Researcher: The target is the LpdD-like chaperone-like domain-containing protein from Paenibacillus.

Target sequence: MNPEEIELTAMPVGCDLLLVISGGVRHIGAASTAYLNGERVEVQTSAVPHHKEHTISEDICIRVAEALNRTVTVVMGIHYDDLTKEGIKEVVEIVNNKVIQYLAQQM

Starting nanobody binder, numbered sequentially: QLQLVESGGGLVQAGGSLRLSCTASGSAYKMGWFRQGPGKEREFVAVIIIKRGSTYYVDSVKGRFTISRDNAKNTLYLQMNSLKSEDTAVYYCAAATDPREKMAYWGKGTRVTVSS

This is the structural model for those sequences.
Amino acid sequence: MNPEEIELTAMPVGCDLLLVISGGVRHIGAASTAYLNGERVEVQTSAVPHHKEHTISEDICIRVAEALNRTVTVVMGIHYDDLTKEGIKEVVEIVNNKVIQYLAQQM
Amino acid sequence: QLQLVESGGGLVQAGGSLRLSCTASGSAYKMGWFRQGPGKEREFVAVIIIKRGSTYYVDSVKGRFTISRDNAKNTLYLQMNSLKSEDTAVYYCAAATDPREKMAYWGKGTRVTVSS
Repeated sequence: MNPEEIELTAMPVGCDLLLVISGGVRHIGAASTAYLNGERVEVQTSAVPHHKEHTISEDICIRVAEALNRTVTVVMGIHYDDLTKEGIKEVVEIVNNKVIQYLAQQM
Repeated sequence: QLQLVESGGGLVQAGGSLRLSCTASGSAYKMGWFRQGPGKEREFVAVIIIKRGSTYYVDSVKGRFTISRDNAKNTLYLQMNSLKSEDTAVYYCAAATDPREKMAYWGKGTRVTVSS
């Protein structure tokens, strides 16, 4: 697994935000949208079958929407065949690091 | 105009600890710490979203630094543990009063030097 293949692209949508996170065999596995509703962050997800990305996309969406106070859609297009549990953990860490780097740039 | 005053910088041996403080003259949506090392650009260290209490850290300090706030004193803290020579920098307190803006208010900085 090559961590350099994992990319985060951010696109403003007016005041709001679209993030596309891709890597490996790139095809969309999930999309999540989160927004602030008063004190709560609400999230909704569309997921493709065979998908582990939806838990990651939901978590990222919630964090970014909270940190930036925007409506955020995260599209996850990361897929690697035959990952071990350790490989999945490594992918999650790389993705989280890229999200933190993005948030830092927005601060 | 929001005013921010840092304190707590100093000289410390590697492996040691320091706590930085930042007193704010008013309310903010988010407050955080940035640092600028010798010959480097200013970089993000940590932020807290005041109302929700959520915190975010740059990877290089995760597990070693803790950002926190005392609401009664309107004071932001950065507890820095397990300090390394690469943590040497001027540390700046920063704040934003608008949730959609980048940090707009900055302190003058406090110097932290980590000796090996």

Modeller: All structures and binding outcomes here are computed, not measured.

Researcher: The binder's Tyr29 hydrogen-bonds to the backbone of target Glu66, and its Ile49 grazes target Ala67. What would you expect with tryptophan in place of Tyr29 and leucine in place of Ile49?

Modeller: Expect stronger binding, probably; this variant becomes the running best. Trp29 rests against target Asn69 and Leu49 against Glu66, though some contacts elsewhere disappear. Better packing may outweigh the lost hydrogen bonding, but neither mutation can be credited alone.

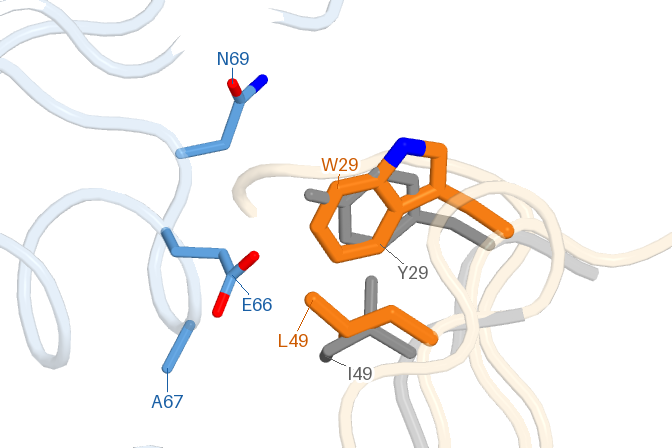
Tryptophan in place of Tyr29 and leucine in place of Ile49, with old side chains gray, new ones orange, and target Glu66, Ala67 and Asn69 blue. Throughout, dashed lines are the polar contacts of just the one model drawn; the text goes by what most predictions agree on, which may be fewer bonds.

Researcher: Binder Arg100 hydrogen-bonds to target Asn69's backbone and, through its own backbone, to target Arg70. Would tyrosine in its place change binding?

Modeller: Yes, predicted binding is weaker than the running best's. Tyrosine only brushes target Cys15, Asn69 and Arg70. Both hydrogen bonds vanish, suggesting the rigid ring suits this loop poorly.

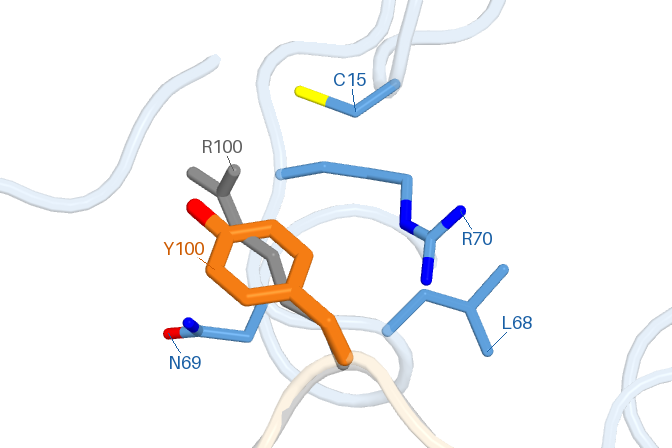
Tyrosine in place of Arg100, with target Cys15, Leu68, Asn69 and Arg70.

Researcher: Binder Ser54 hydrogen-bonds to target Glu66. With lysine in its place, would binding get stronger?

Modeller: No, it is predicted to weaken. Despite its opposite charge, lysine hardly meets Glu66, so it probably sacrifices serine's hydrogen bond for little return.

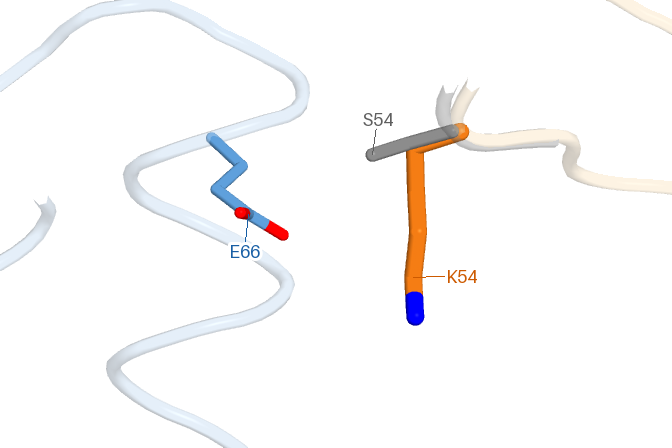
Lysine in place of Ser54, with target Glu66.

Researcher: Good or bad for binding: arginine in place of Ser54 and leucine in place of Arg100, changing both those hydrogen-bonding residues?

Modeller: Bad, in the prediction. Arg54 forms a salt bridge with target Glu66. Leu100 keeps the backbone bond to target Arg70, but its hydrocarbon side chain cannot hydrogen-bond to Asn69. Leucine's poor match to this polar loop may outweigh the bridge, though the effects aren't separated.

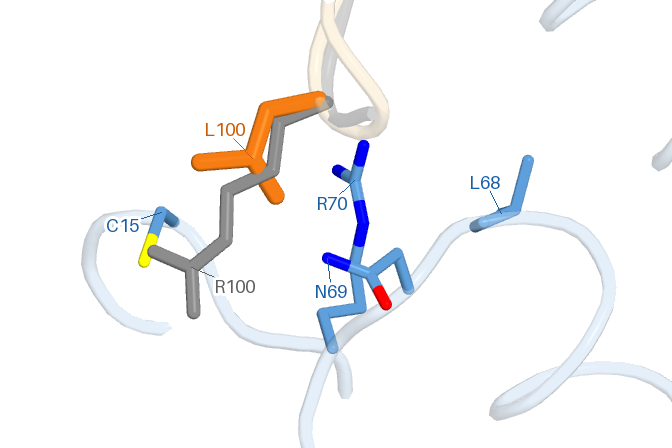
Leucine in place of Arg100, with target Cys15, Leu68, Asn69 and Arg70.

Researcher: Binder Lys102 lies against target Gln106 and Met107. What would you expect with serine in its place?

Modeller: Expect much weaker binding, likely. No reliable bound arrangement emerges, so new contacts are unknown. Serine may be too short to supply packing that this version of the binder depends on.

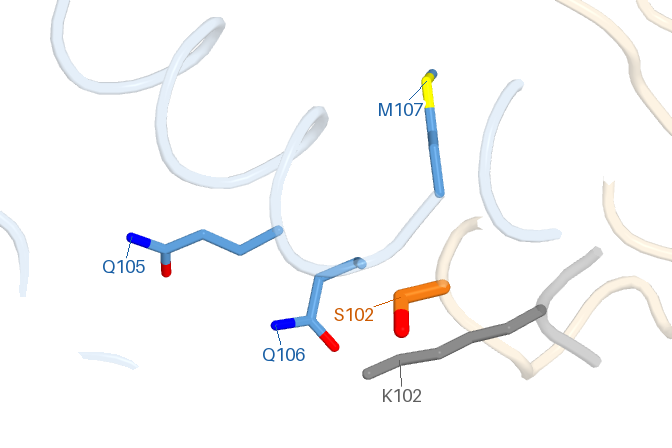
Serine in place of Lys102, with target Gln105, Gln106 and Met107.

Researcher: Binder Leu49 touches target Glu66, while binder Tyr56 hydrogen-bonds to that glutamate and touches target Ala67. Would asparagine in place of Leu49 and histidine in place of Tyr56 change binding?

Modeller: Yes, modelled binding weakens. Asn49 only skims Glu66, and His56 keeps the Ala67 contact without the hydrogen bond. Either change could loosen the hold on this target helix.

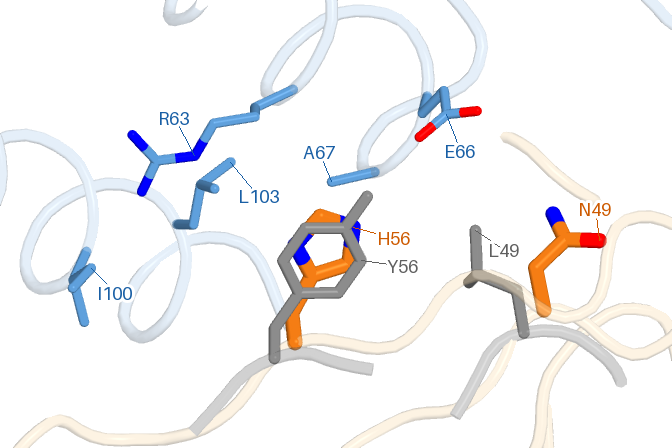
Asparagine in place of Leu49 and histidine in place of Tyr56, with target residues including Glu66 and Ala67.

Researcher: Binder Leu49 meets target Glu66, and Arg100 bonds to target Asn69 and Arg70. With glycine in place of Leu49 and phenylalanine in place of Arg100, would binding get stronger?

Modeller: No, it is predicted to weaken greatly, and the binder's placement is uncertain. Glycine removes a packing side chain and phenylalanine brings a bulky nonpolar ring to the loop; either could contribute.

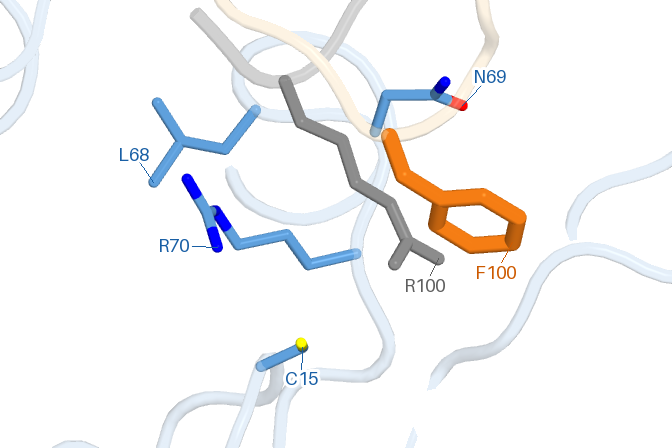
Phenylalanine in place of Arg100, with target Cys15, Leu68, Asn69 and Arg70.

Researcher: Good or bad for binding: just threonine in place of Leu49, which leans on target Glu66?

Modeller: Very bad, by prediction, with no dependable pose. Threonine is shorter and more polar, so it probably cannot reproduce leucine's packing against the helix.

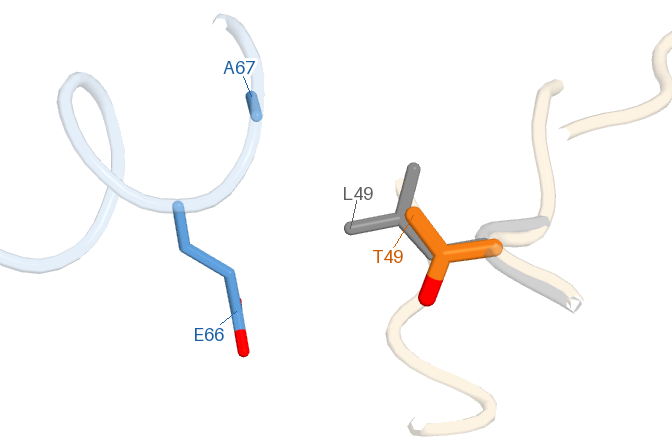
Threonine in place of Leu49, overlaid on the running best's pose, with target Glu66 and Ala67.

Researcher: Binder Ala96 makes no consistent target contact. What would you expect with serine in its place?

Modeller: Expect roughly unchanged binding, so alanine stays. Serine finds no steady target partner either, which probably explains why its hydroxyl matters little.

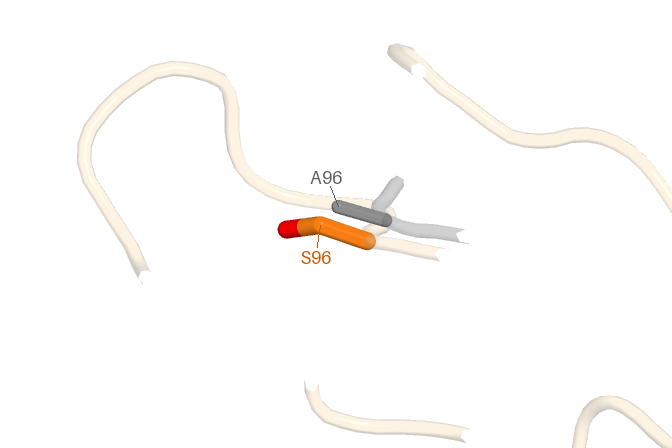
Serine in place of Ala96, with no target residue near enough to draw.

Researcher: Binder Arg100 holds the target loop at Asn69 and Arg70, and binder Lys102 rests on target Gln106 and Met107. Would isoleucine in place of Arg100 and tyrosine in place of Lys102 change binding?

Modeller: Yes, this variant is predicted to bind far more weakly, and its contacts cannot be read with confidence. Two flexible, positively charged side chains give way to stiffer, uncharged ones, either of which may fit poorly.

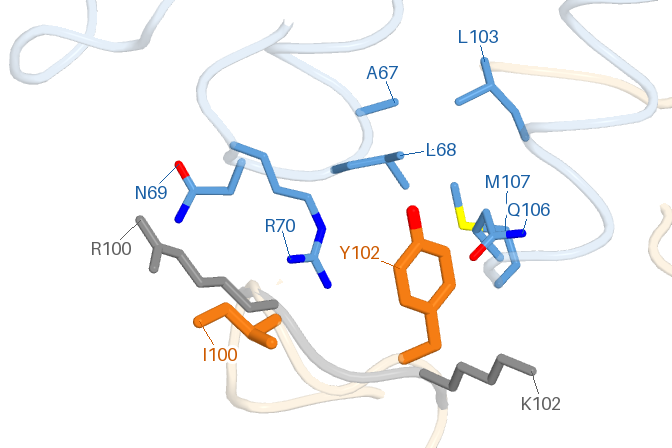
Isoleucine in place of Arg100 and tyrosine in place of Lys102, overlaid on the running best's pose, with target residues including Asn69, Arg70, Gln106 and Met107.

Researcher: Binder Lys51 grazes target Glu39, and Arg100 bonds to the target's Asn69 and Arg70. If the binder carried alanine in place of Lys51 and glycine in place of Arg100, would binding get stronger?

Modeller: No, predicted binding stays about the same, and neither mutation is kept. Ala51 has no lasting contact, and Gly100 only brushes target Leu68 and Asn69. The contacts don't explain why losing the hydrogen bonds is tolerated here. Perhaps flexible glycine fits where bulky replacements don't, or Ala51 compensates.

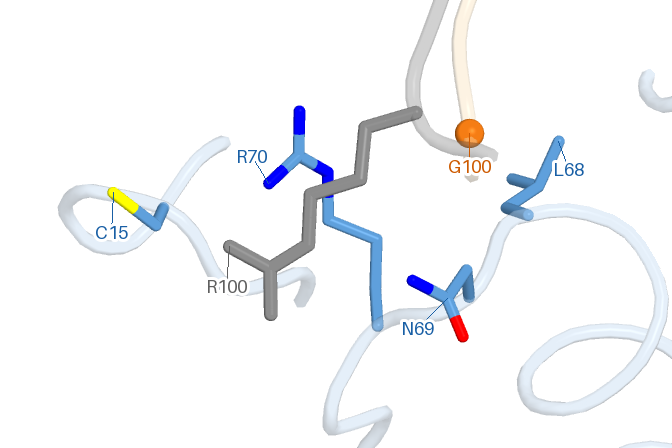
Glycine in place of Arg100, with target Cys15, Leu68, Asn69 and Arg70.

Researcher: Binder Val47 touches target Met107. Good or bad for binding: phenylalanine in place of Val47?

Modeller: Good, by prediction, and this variant becomes the running best. Phe47 keeps the Met107 contact and also reaches target Ala67. Nearby, binder Leu49 now meets Ala67 too, while binder Tyr56 gains contact with target Ile100 and trades its hydrogen bond to Glu66 for one to the backbone of target Arg63. Binder Phe44 loses touch with Met107. The larger ring probably fills a hydrophobic space that valine leaves open.

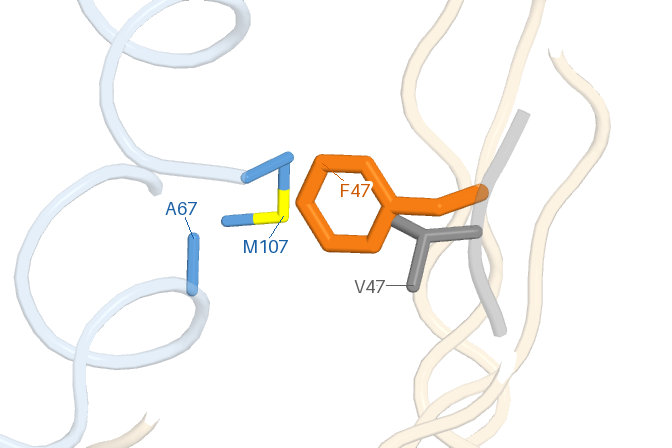
Phenylalanine in place of Val47, with target Ala67 and Met107.

Researcher: Binder Phe47 spans target Ala67 and Met107, while the binder's own Ala104 has no regular target partner. What would you expect with valine in place of Phe47 and serine in place of Ala104?

Modeller: Expect much weaker binding, likely. Val47 reaches only Met107, and Ser104 forms no lasting contact. Binder Leu49 loses target Ala67, and binder Met103 loses target Met107. Removing the ring probably accounts for some of the drop, though the serine may add to it.

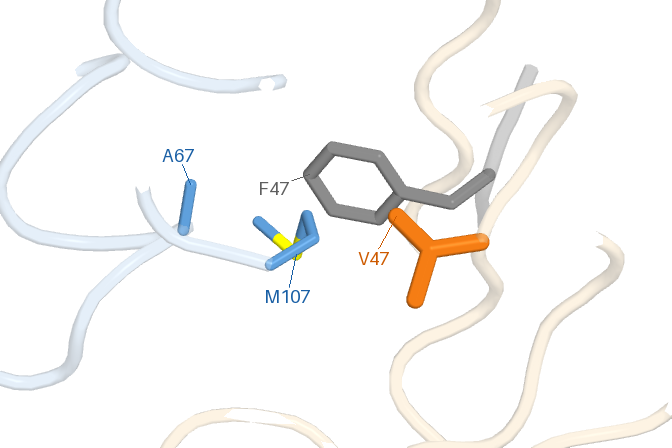
Valine in place of Phe47, with target Ala67 and Met107.

Researcher: Would tyrosine in place of Phe47, against the same target Ala67 and Met107, leave the binder binding any differently from the running best?

Modeller: Yes, far more weakly in the prediction, with no trustworthy placement on the target. Tyrosine adds only a hydroxyl, which may lack room or a hydrogen-bond partner among these nonpolar side chains.

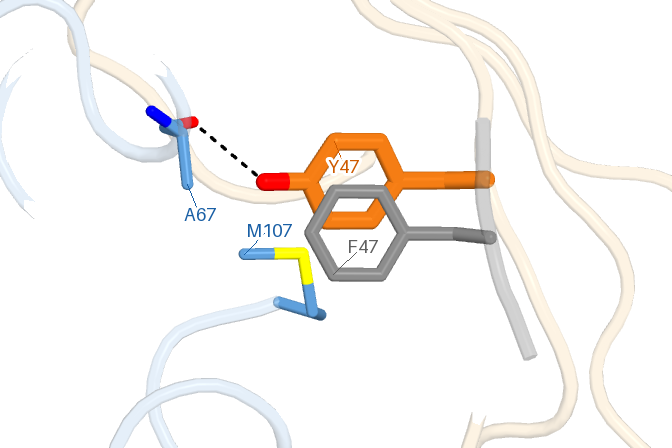
Tyrosine in place of Phe47, with target Ala67 and Met107.

Researcher: Binder Ser54 hydrogen-bonds to target Glu66, and binder Lys102 lies along target Gln106 and Met107. If the binder carried arginine in place of Ser54 and serine in place of Lys102, would binding get stronger?

Modeller: No, computed binding stays about the same, so the running best stands. Arg54 forms a salt bridge with Glu66 but also presses against the like-charged target Arg63. Ser102 keeps only Met107. Binder Lys30 and Arg52 gain hydrogen bonds to the backbones of target Ala67 and Gly38, respectively. Since Ser102 alone is so costly in the earlier variant, Arg54, Phe47 or these extra bonds may be compensating.

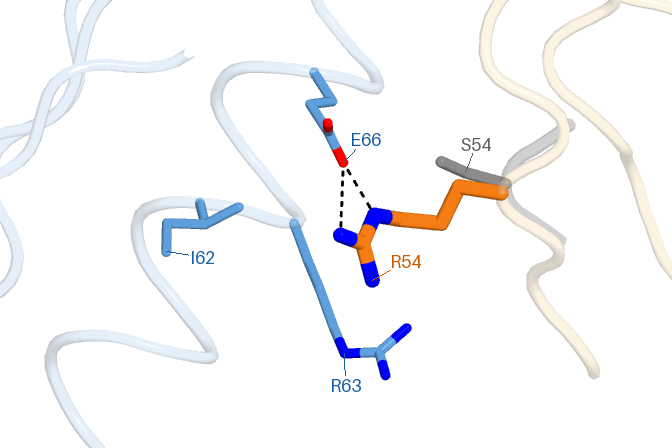
Arginine in place of Ser54, with target Ile62, Arg63 and Glu66.

Researcher: Good or bad for binding: tryptophan in place of Phe47, whose ring contacts target Ala67 and Met107?

Modeller: Very bad, as modelled. Trp47 touches target Ile100, Leu103 and Met107 but gives up Ala67, and binder Met103 loses its contact with Met107. The double ring is probably too large to sit where phenylalanine does, and its new contacts don't appear to repay the disruption.

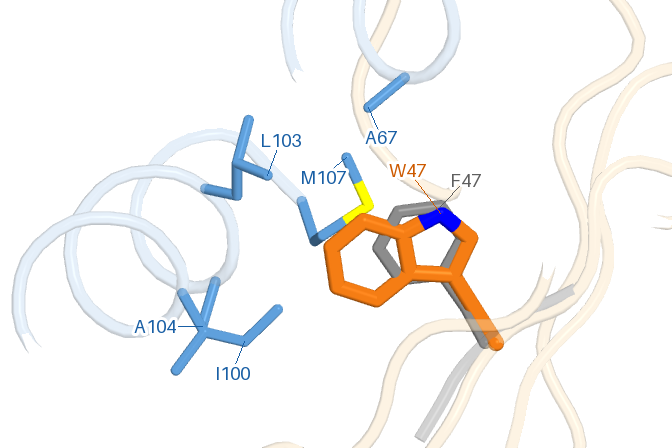
Tryptophan in place of Phe47, with target Ala67, Ile100, Leu103, Ala104 and Met107.

Researcher: Which design is best overall?

Modeller: The one with tryptophan in place of Tyr29, phenylalanine in place of Val47 and leucine in place of Ile49. Its predicted binding is far better than the starting binder's, with moderate confidence in the modelled interface.

Final sequence: QLQLVESGGGLVQAGGSLRLSCTASGSAWKMGWFRQGPGKEREFVAFILIKRGSTYYVDSVKGRFTISRDNAKNTLYLQMNSLKSEDTAVYYCAAATDPREKMAYWGKGTRVTVSS

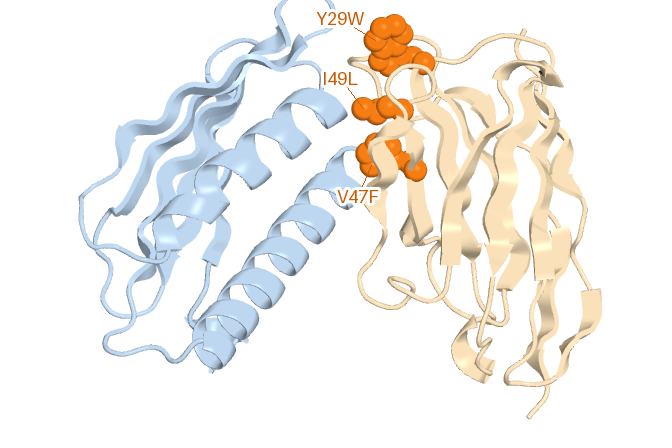
The whole final complex, with the target pale blue, the binder pale orange, and the side chains that differ from the start as orange spheres.

Researcher: What does this target want from a binder?

Modeller: The predictions favor well-fitted hydrophobic packing on the target helix at Glu66 and Ala67, and on target Met107. At binder position 47 that means phenylalanine: valine seems too small, tryptophan too large and tyrosine too polar. At 49 they favor leucine over smaller or polar residues. Trp29 arrives together with Leu49, so its own value is unknown.

Around that patch, they favor keeping the polar contacts. Binder Ser54 hydrogen-bonds to target Glu66, beside a salt bridge from binder Arg52, which is never varied. Binder Tyr56 bonds to target Arg63's backbone and rests on Ala67, Ile100 and Leu103. Binder Arg100 suits the target loop at Asn69 and Arg70, and the long side chain of binder Lys102 covers target Gln106 and Met107.

The predictions argue against lysine at 54 and against aromatic or branched hydrophobic residues at 100, although most of the latter come paired with other mutations. Shortening Lys102 is risky, with a predicted cost that depends on the rest of the binder.